The starting design is a 66-residue minibinder that lays a five-stranded sheet against its target, a Roadblock/LAMTOR2 domain-containing protein from a Candidatus Lokiarchaeota archaeon. All structures and outcomes here come from computation, and none has been measured by experiment.

Target sequence: MVFKSIERIKQAIPDILHIAMFYNNGTIFETTFSQDLNIPKLGENFAEILKRFRKVYNLLNFDYNKYEKVIFETEDISIFIIKLGEESNIALFFKKEEPQDINLKPIRKYLDRIQELIDMDKEEL

Starting binder: DDTVEYNDDGTITVTLVESPDVKVTFDIFDLYYDEEEKAHVMDLYMTKDGETRFFRPTGLKKKENN

Predicted structure:
Amino acid sequence: MVFKSIERIKQAIPDILHIAMFYNNGTIFETTFSQDLNIPKLGENFAEILKRFRKVYNLLNFDYNKYEKVIFETEDISIFIIKLGEESNIALFFKKEEPQDINLKPIRKYLDRIQELIDMDKEEL
Amino acid sequence: DDTVEYNDDGTITVTLVESPDVKVTFDIFDLYYDEEEKAHVMDLYMTKDGETRFFRPTGLKKKENN
């Protein structure tokens, strides 16, 4: 029940404005954004950012594993992109604040549950 | 093929095969180990289309540890 896990994440971290879940190819498969946004473009942008970063990681002889995260800010919001599994990622959107204090520990079990549900759905397809 | 190249100034340019005319440059200015996360943190600037943004990738493990 991905929606229930999303609710638990938002309860644990009340400052979250929105959530978007996407595959490495940029396909967004779950989001709290309204249909007024250009969701496909958002997913494409996130996928391109991560693809480039992961090439930089490899050049520098680093691996990136579950819960690798990237933090960046716009004028109004902070965005945390977190690796969930081999092909899946979650983006958390916050009001712009000091970015240093976002702790994943309170939501780690909900992130794990989301990935379990993704894995179960992939097996049926 | 995608390319990943060091520039003479020490920055890194990444070009993806699907966007061969889009060059994105990374300037890494800090790389350190976070004892609490037991993983590395990378502070960098990414420049795309003349705009530069700060990013902080975390959760990175050095391959040479194997």

The sheet covers a target helix that presents K51, R52, F53, K55, V56, Y57, L59 and L60. Along one edge, the binder's fifth strand pairs with the target strand at K69 and I71, and the binder's tail continues beside the target loop at N61, F62 and D63. Each round modifies the best design so far and is compared with it.

Round 1 makes F26E and K63V. Binder F26, on the third strand, rests against target R52, F53 and V56, while tail residue K63 lies along the target loop and forms a salt bridge with its D63. With these substitutions introduced, predicted affinity falls sharply, and both are dropped. The variant cannot be placed reliably on the target. Burying a charge beside hydrophobic side chains is a plausible cause, though the valine may contribute.

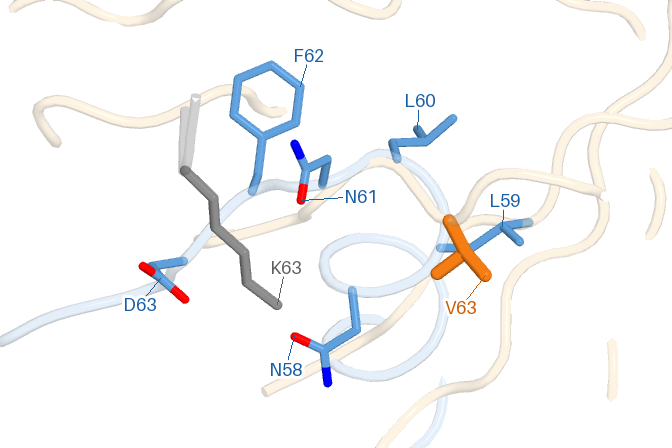
K63V overlaid on the starting pose near target N61, F62 and D63, with the old side chain gray, the new one orange and target residues blue. Here and below, any dashes link polar atoms that lie close in one sampled model; the description keeps to bonds found in a majority of the models.

Round 2 makes P57L in the fifth strand, where the proline touches target Y57. Taken on its own, the substitution appears to favor binding in the model, and it is carried forward. Leucine keeps that neighbor and also reaches target F53 and V70. It probably fills a hydrophobic pocket between helix and strand that proline leaves partly empty.

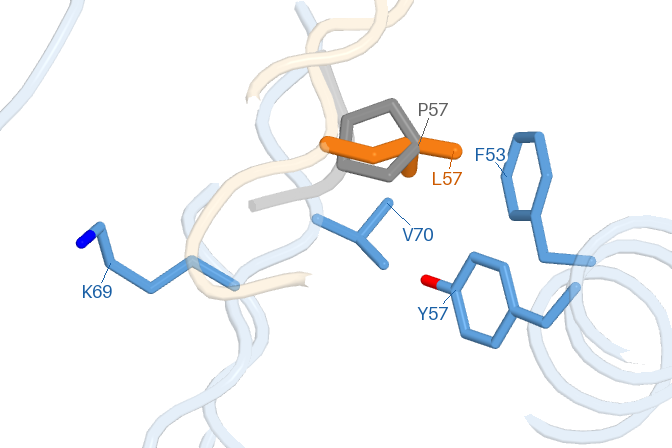
P57L with target F53, Y57, K69 and V70.

Round 3 makes F29K, at a third-strand position with no lasting target contact. Upon this substitution, the complex is predicted to form about as readily, and F29 stays. The lysine finds no partner either, which likely explains why such different chemistry matters so little.

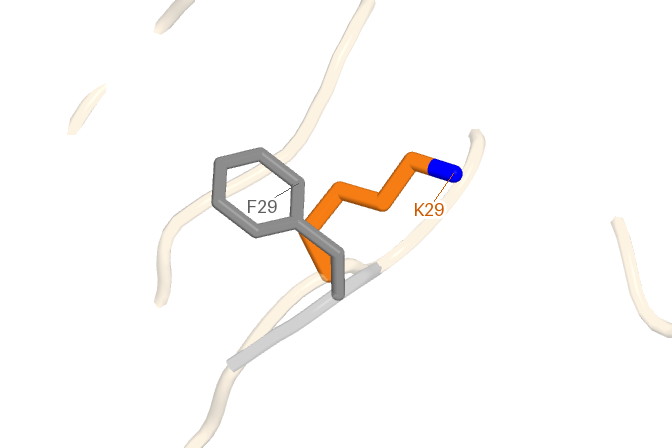
F29K, with no target residue near enough to draw.

Round 4 makes L60F and K61E. Binder L60 sits against target Y57 and F62, and binder K61 touches target N65 and hydrogen-bonds to target D63, backbone to backbone. With this pair, the binder likely ranks below the best design so far in predicted binding, so neither is kept. The phenylalanine has the same neighbors, and the glutamate keeps the backbone bond and adds a salt bridge to target K66. The ring may fit poorly, but these contacts do not explain the decline.

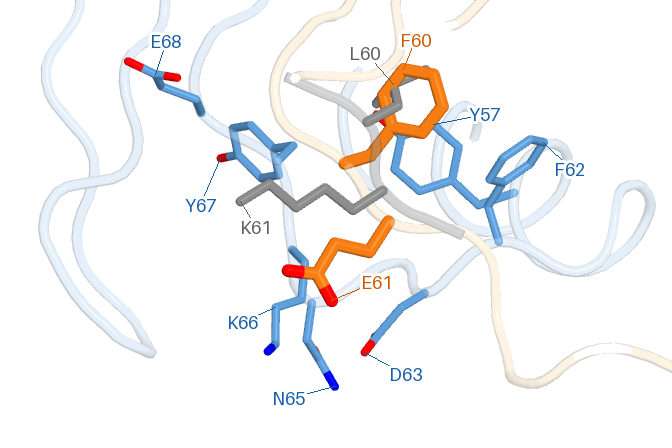
L60F and K61E with target Y57, F62, D63, N65 and K66.

Round 5 makes V22E and K62Y, both in loops. Binder V22 only grazes target R52, and binder K62 leans on target F62. Computed affinity is roughly maintained, and the pair is set aside. The tyrosine adds contact with target N61. The glutamate forms a salt bridge with target R52 but also approaches target E48, so attraction and repulsion may cancel.

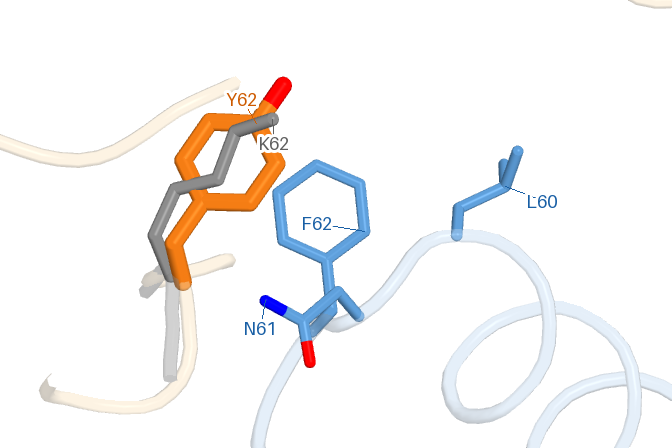
K62Y with target L60, N61 and F62.

Round 6 makes F55V and L57Y in the fifth strand. Binder F55 touches target F53, V70 and F72, and binder L57 occupies the neighboring pocket. The variant is expected to associate less readily than the best design so far and is discarded. Valine no longer reaches target V70, while tyrosine keeps the pocket contacts and extends to target E68. The valine may be too short, the tyrosine too bulky, or both.

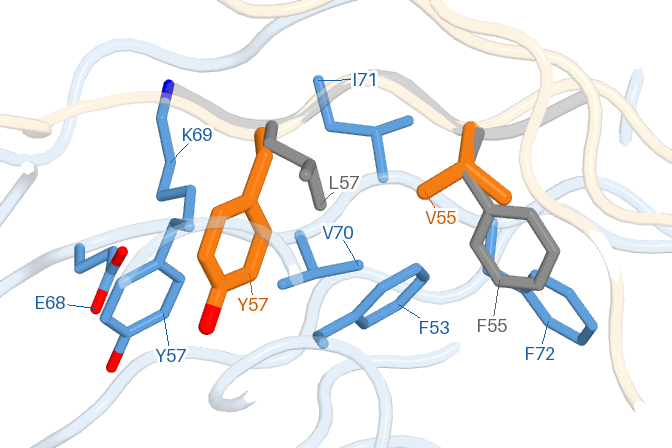
F55V and L57Y with target F53, Y57, E68, V70 and F72.

Round 7 makes V24I and K48I. Binder V24, on the third strand, lies against target R52, and binder K48, on the fourth, forms a salt bridge with target E48. With these introduced, modelled affinity drops steeply, and neither is retained. Both isoleucines touch target R52, the salt bridge is gone, and binder V4, Y6 and I12 lose contacts along the helix. Crowding around the arginine may disturb how the sheet sits.

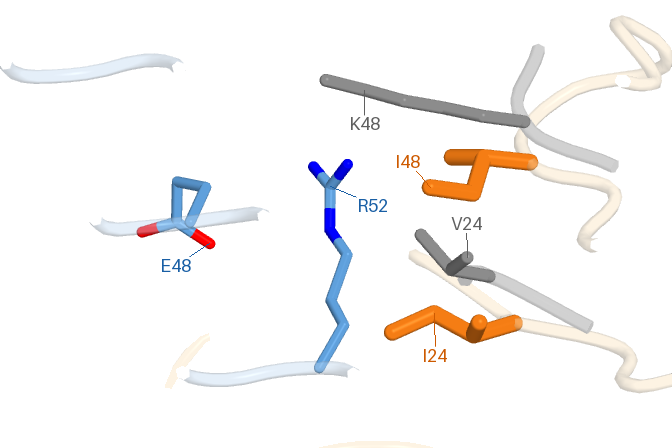
V24I and K48I with target E48 and R52.

Round 8 makes L31F, where the third-strand leucine meets target F62. By itself, the substitution appears neutral for predicted binding, so L31 remains. The new ring also meets target F62, but binder M42 loses touch with target L60 and F62. The larger side chain seems to redistribute packing without improving it.

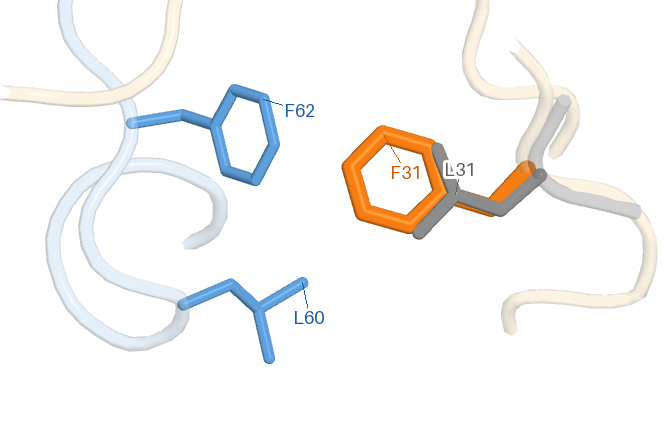
L31F with target L60 and F62.

Round 9 makes D1N and L57I. Binder D1 has no persistent target contact, and binder L57 touches target F53, Y57 and V70. Upon these substitutions, the complex is predicted to form more readily, and both are carried forward. The asparagine stays clear of the target, and the isoleucine retains target F53 and V70. Binder L16 and S19 now engage target E48, which loses its salt bridge to binder K48. Isoleucine's preference for strands may help, although its effect is not separated from that of D1N.

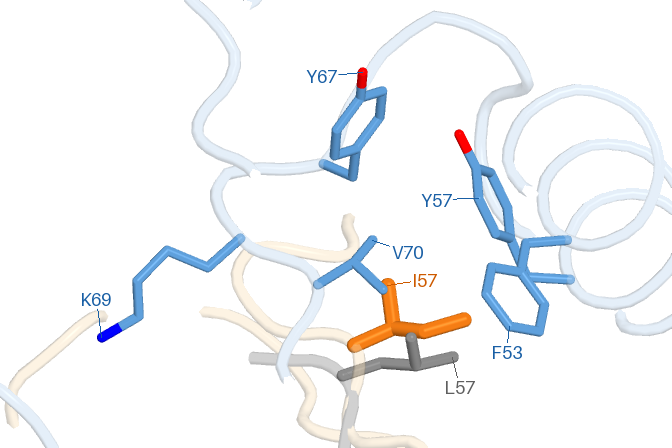
L57I with target F53, Y57, Y67 and V70.

Round 10 makes G59Y, at a fifth-strand glycine that just brushes target K66, Y67 and E68. With it, the binder likely ranks far below the best design so far in computed affinity, and the glycine stays. Tyrosine contacts target Y57, Y67 and V70 and hydrogen-bonds to the backbone of target D63, but the whole binder shifts. There is probably no room for the ring in the original pose, so its new contacts come at the expense of the overall fit.

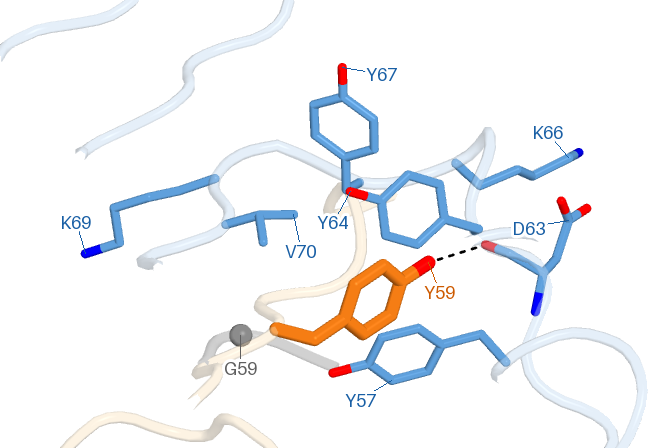
G59Y with target Y57, D63, Y67 and V70, the old binder overlaid on the new pose.

Round 11 makes F54V and K63H. Binder F54 skims target I71, F72 and E73, while binder K63 touches target N61 and F62 and bonds to the former through its backbone. Predicted affinity holds about steady, and the pair is not adopted. Valine is similarly peripheral. Histidine preserves the backbone bond and adds hydrogen bonds to target N58 and the backbone of target F62, which may be worth little where water competes for them.

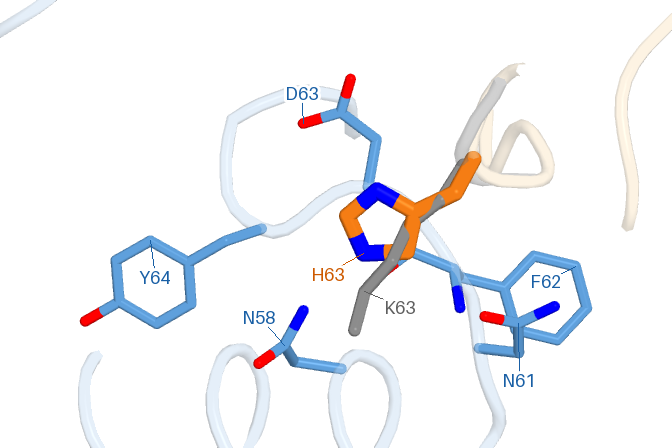
K63H with target N58, N61, F62 and D63.

Round 12 makes V14I and L60V. Binder V14, on the second strand, touches target R52 and hydrogen-bonds to it through the backbone, and binder L60 nestles among target Y57, F62 and Y67. This variant is expected to associate far less readily than the best design so far, and it is dropped. Isoleucine trades target R52 for K55, valine falls short of target Y67, and the binder's N-terminal region loses helix contacts. Either substitution could be upsetting a close fit.

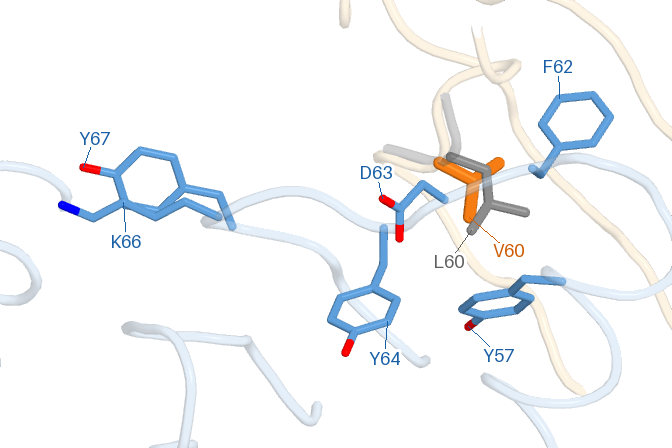
L60V with target Y57, F62 and Y67.

Round 13 makes R53N and F55L in the fifth strand. Binder R53 hydrogen-bonds to the backbone of target E73, and binder F55 now touches target F53 and F72. With both introduced, predicted affinity rises, and this becomes the best design so far. Asparagine settles against target F72 and T74, and leucine keeps target F72. Binder M46 gains target I49 and F72, and binder F54 forms a backbone hydrogen bond with target E73. Together, the smaller side chains may let the two strands pair further along their length.

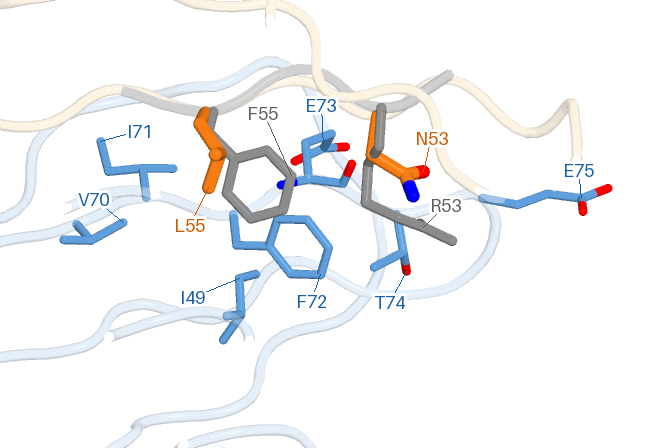
R53N and F55L with target I49, F72, E73 and T74.

Round 14 makes F26A and N53L. Binder F26 still meets target R52, F53 and V56, and binder N53 meets target F72 and T74. Taken together, the substitutions appear neutral for modelled binding and are left behind. Alanine retains only target V56, and leucine only target T74. Binder V14 and L16 gain contact with target V56, perhaps compensating for the missing ring. This suggests that round 1 suffered from something beyond the loss of phenylalanine.

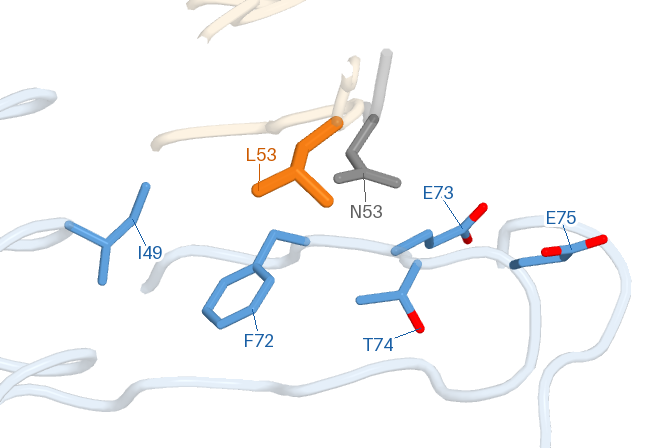
N53L with target F72, E73 and T74.

Round 15 makes I57S, where the isoleucine currently touches target F53, Y57 and V70. Upon this substitution, the complex is predicted to form less readily, so I57 stays. Serine hydrogen-bonds to target Y57 but no longer reaches target F53 or V70. The polar bond apparently cannot repay the loss of hydrophobic filling.

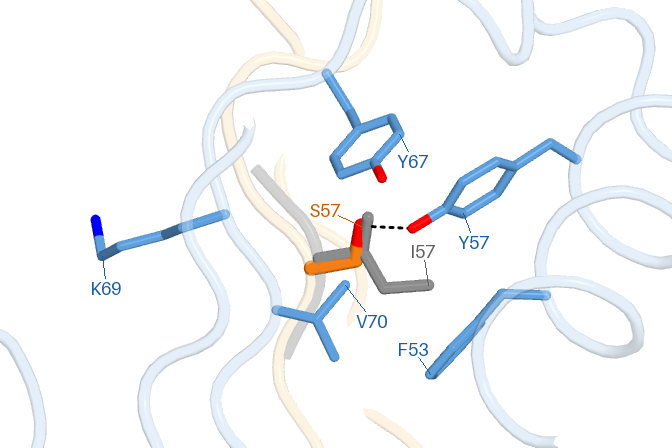
I57S with target F53, Y57 and V70.

Round 16 makes N53H and K63Q. Binder N53 lies against target F72 and T74, and binder K63 runs along target N61, F62 and D63. With this pair, the binder likely ranks alongside the best design so far in predicted binding, and nothing is carried forward. Histidine keeps the asparagine's neighbors. Glutamine preserves the backbone bond to target N61 and adds a hydrogen bond to target N58, while losing target F62 and D63. Both positions seem to accept some variety.

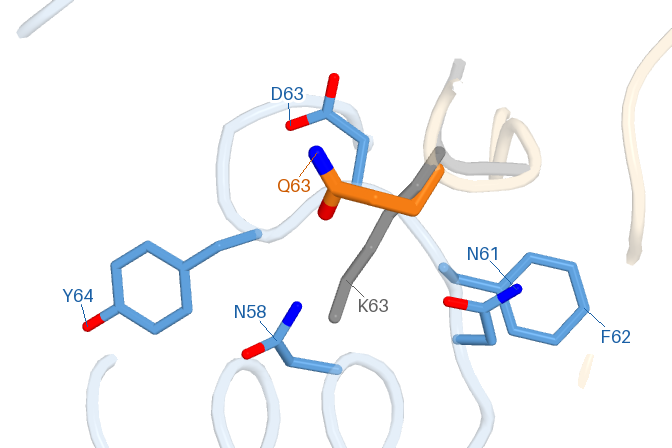
K63Q with target N58, N61, F62 and D63.

Round 17 makes I28W and I57F. Binder I28, on the third strand, touches target V56 and L60, and binder I57 fills the pocket of target F53, Y57 and V70. Computed affinity worsens greatly, and both are discarded. Tryptophan makes no stable target contact, while phenylalanine keeps the pocket contacts and pushes on to target L50, R54 and Y67. Binder D2, V4 and Y6 lose contacts with the helix, suggesting that one or both rings are too large for the sheet to sit as before.

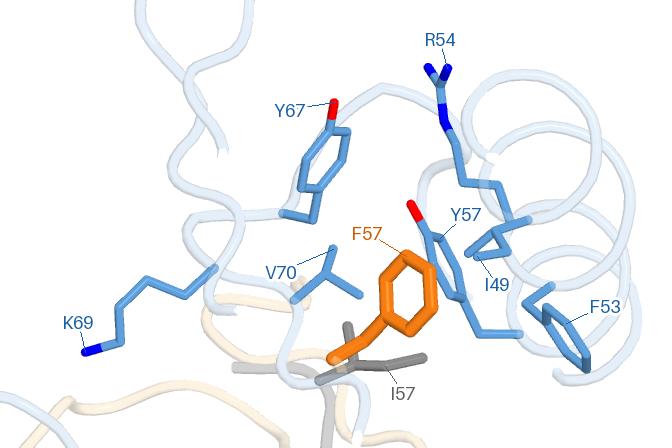
I57F with target F53, R54, Y57, Y67 and V70.

The best design overall is the one from round 13, carrying D1N, R53N, F55L and P57I relative to the start. It is predicted to bind far better than the starting design, and its interface is modelled with confidence.

Final binder: NDTVEYNDDGTITVTLVESPDVKVTFDIFDLYYDEEEKAHVMDLYMTKDGETNFLRITGLKKKENN

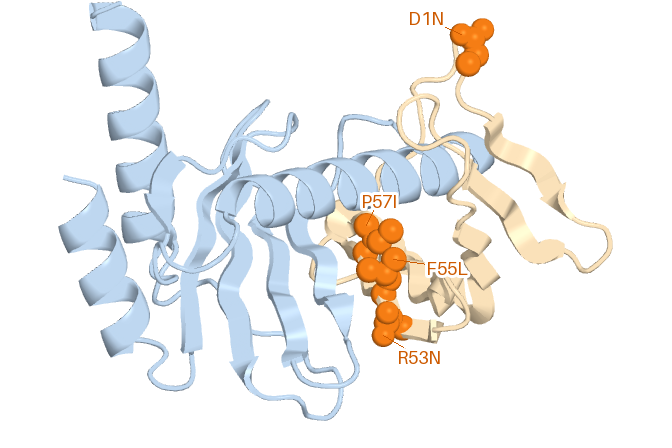
The final complex, with the target pale blue, the binder pale orange and the side chains that differ from the start as orange spheres.

For this target, the predictions favor a sheet that covers the helix while pairing its edge with the target strand from E68 to E73. The clearest preference is at binder position 57, where a medium-sized aliphatic side chain, leucine or isoleucine, fills the pocket of target F53, Y57 and V70. Proline and serine do less well, as do both variants with a ring there, though each carries a second substitution. Nearby, the predictions favor leucine at binder position 55 together with asparagine at 53, facing target F72, and glycine over tyrosine at 59.

They also favor keeping binder L60 among target Y57, F62 and Y67, and binder V14, V24 and I28 against the helix, although these are only ever changed in pairs. Binder positions 29, 31, 54, 62 and 63 look more tolerant. What the predictions disfavor is added bulk where the fit is already close and, less certainly, a charge at binder position 26. Extra hydrogen bonds and salt bridges at the rim bring no evident gain in the variants tried.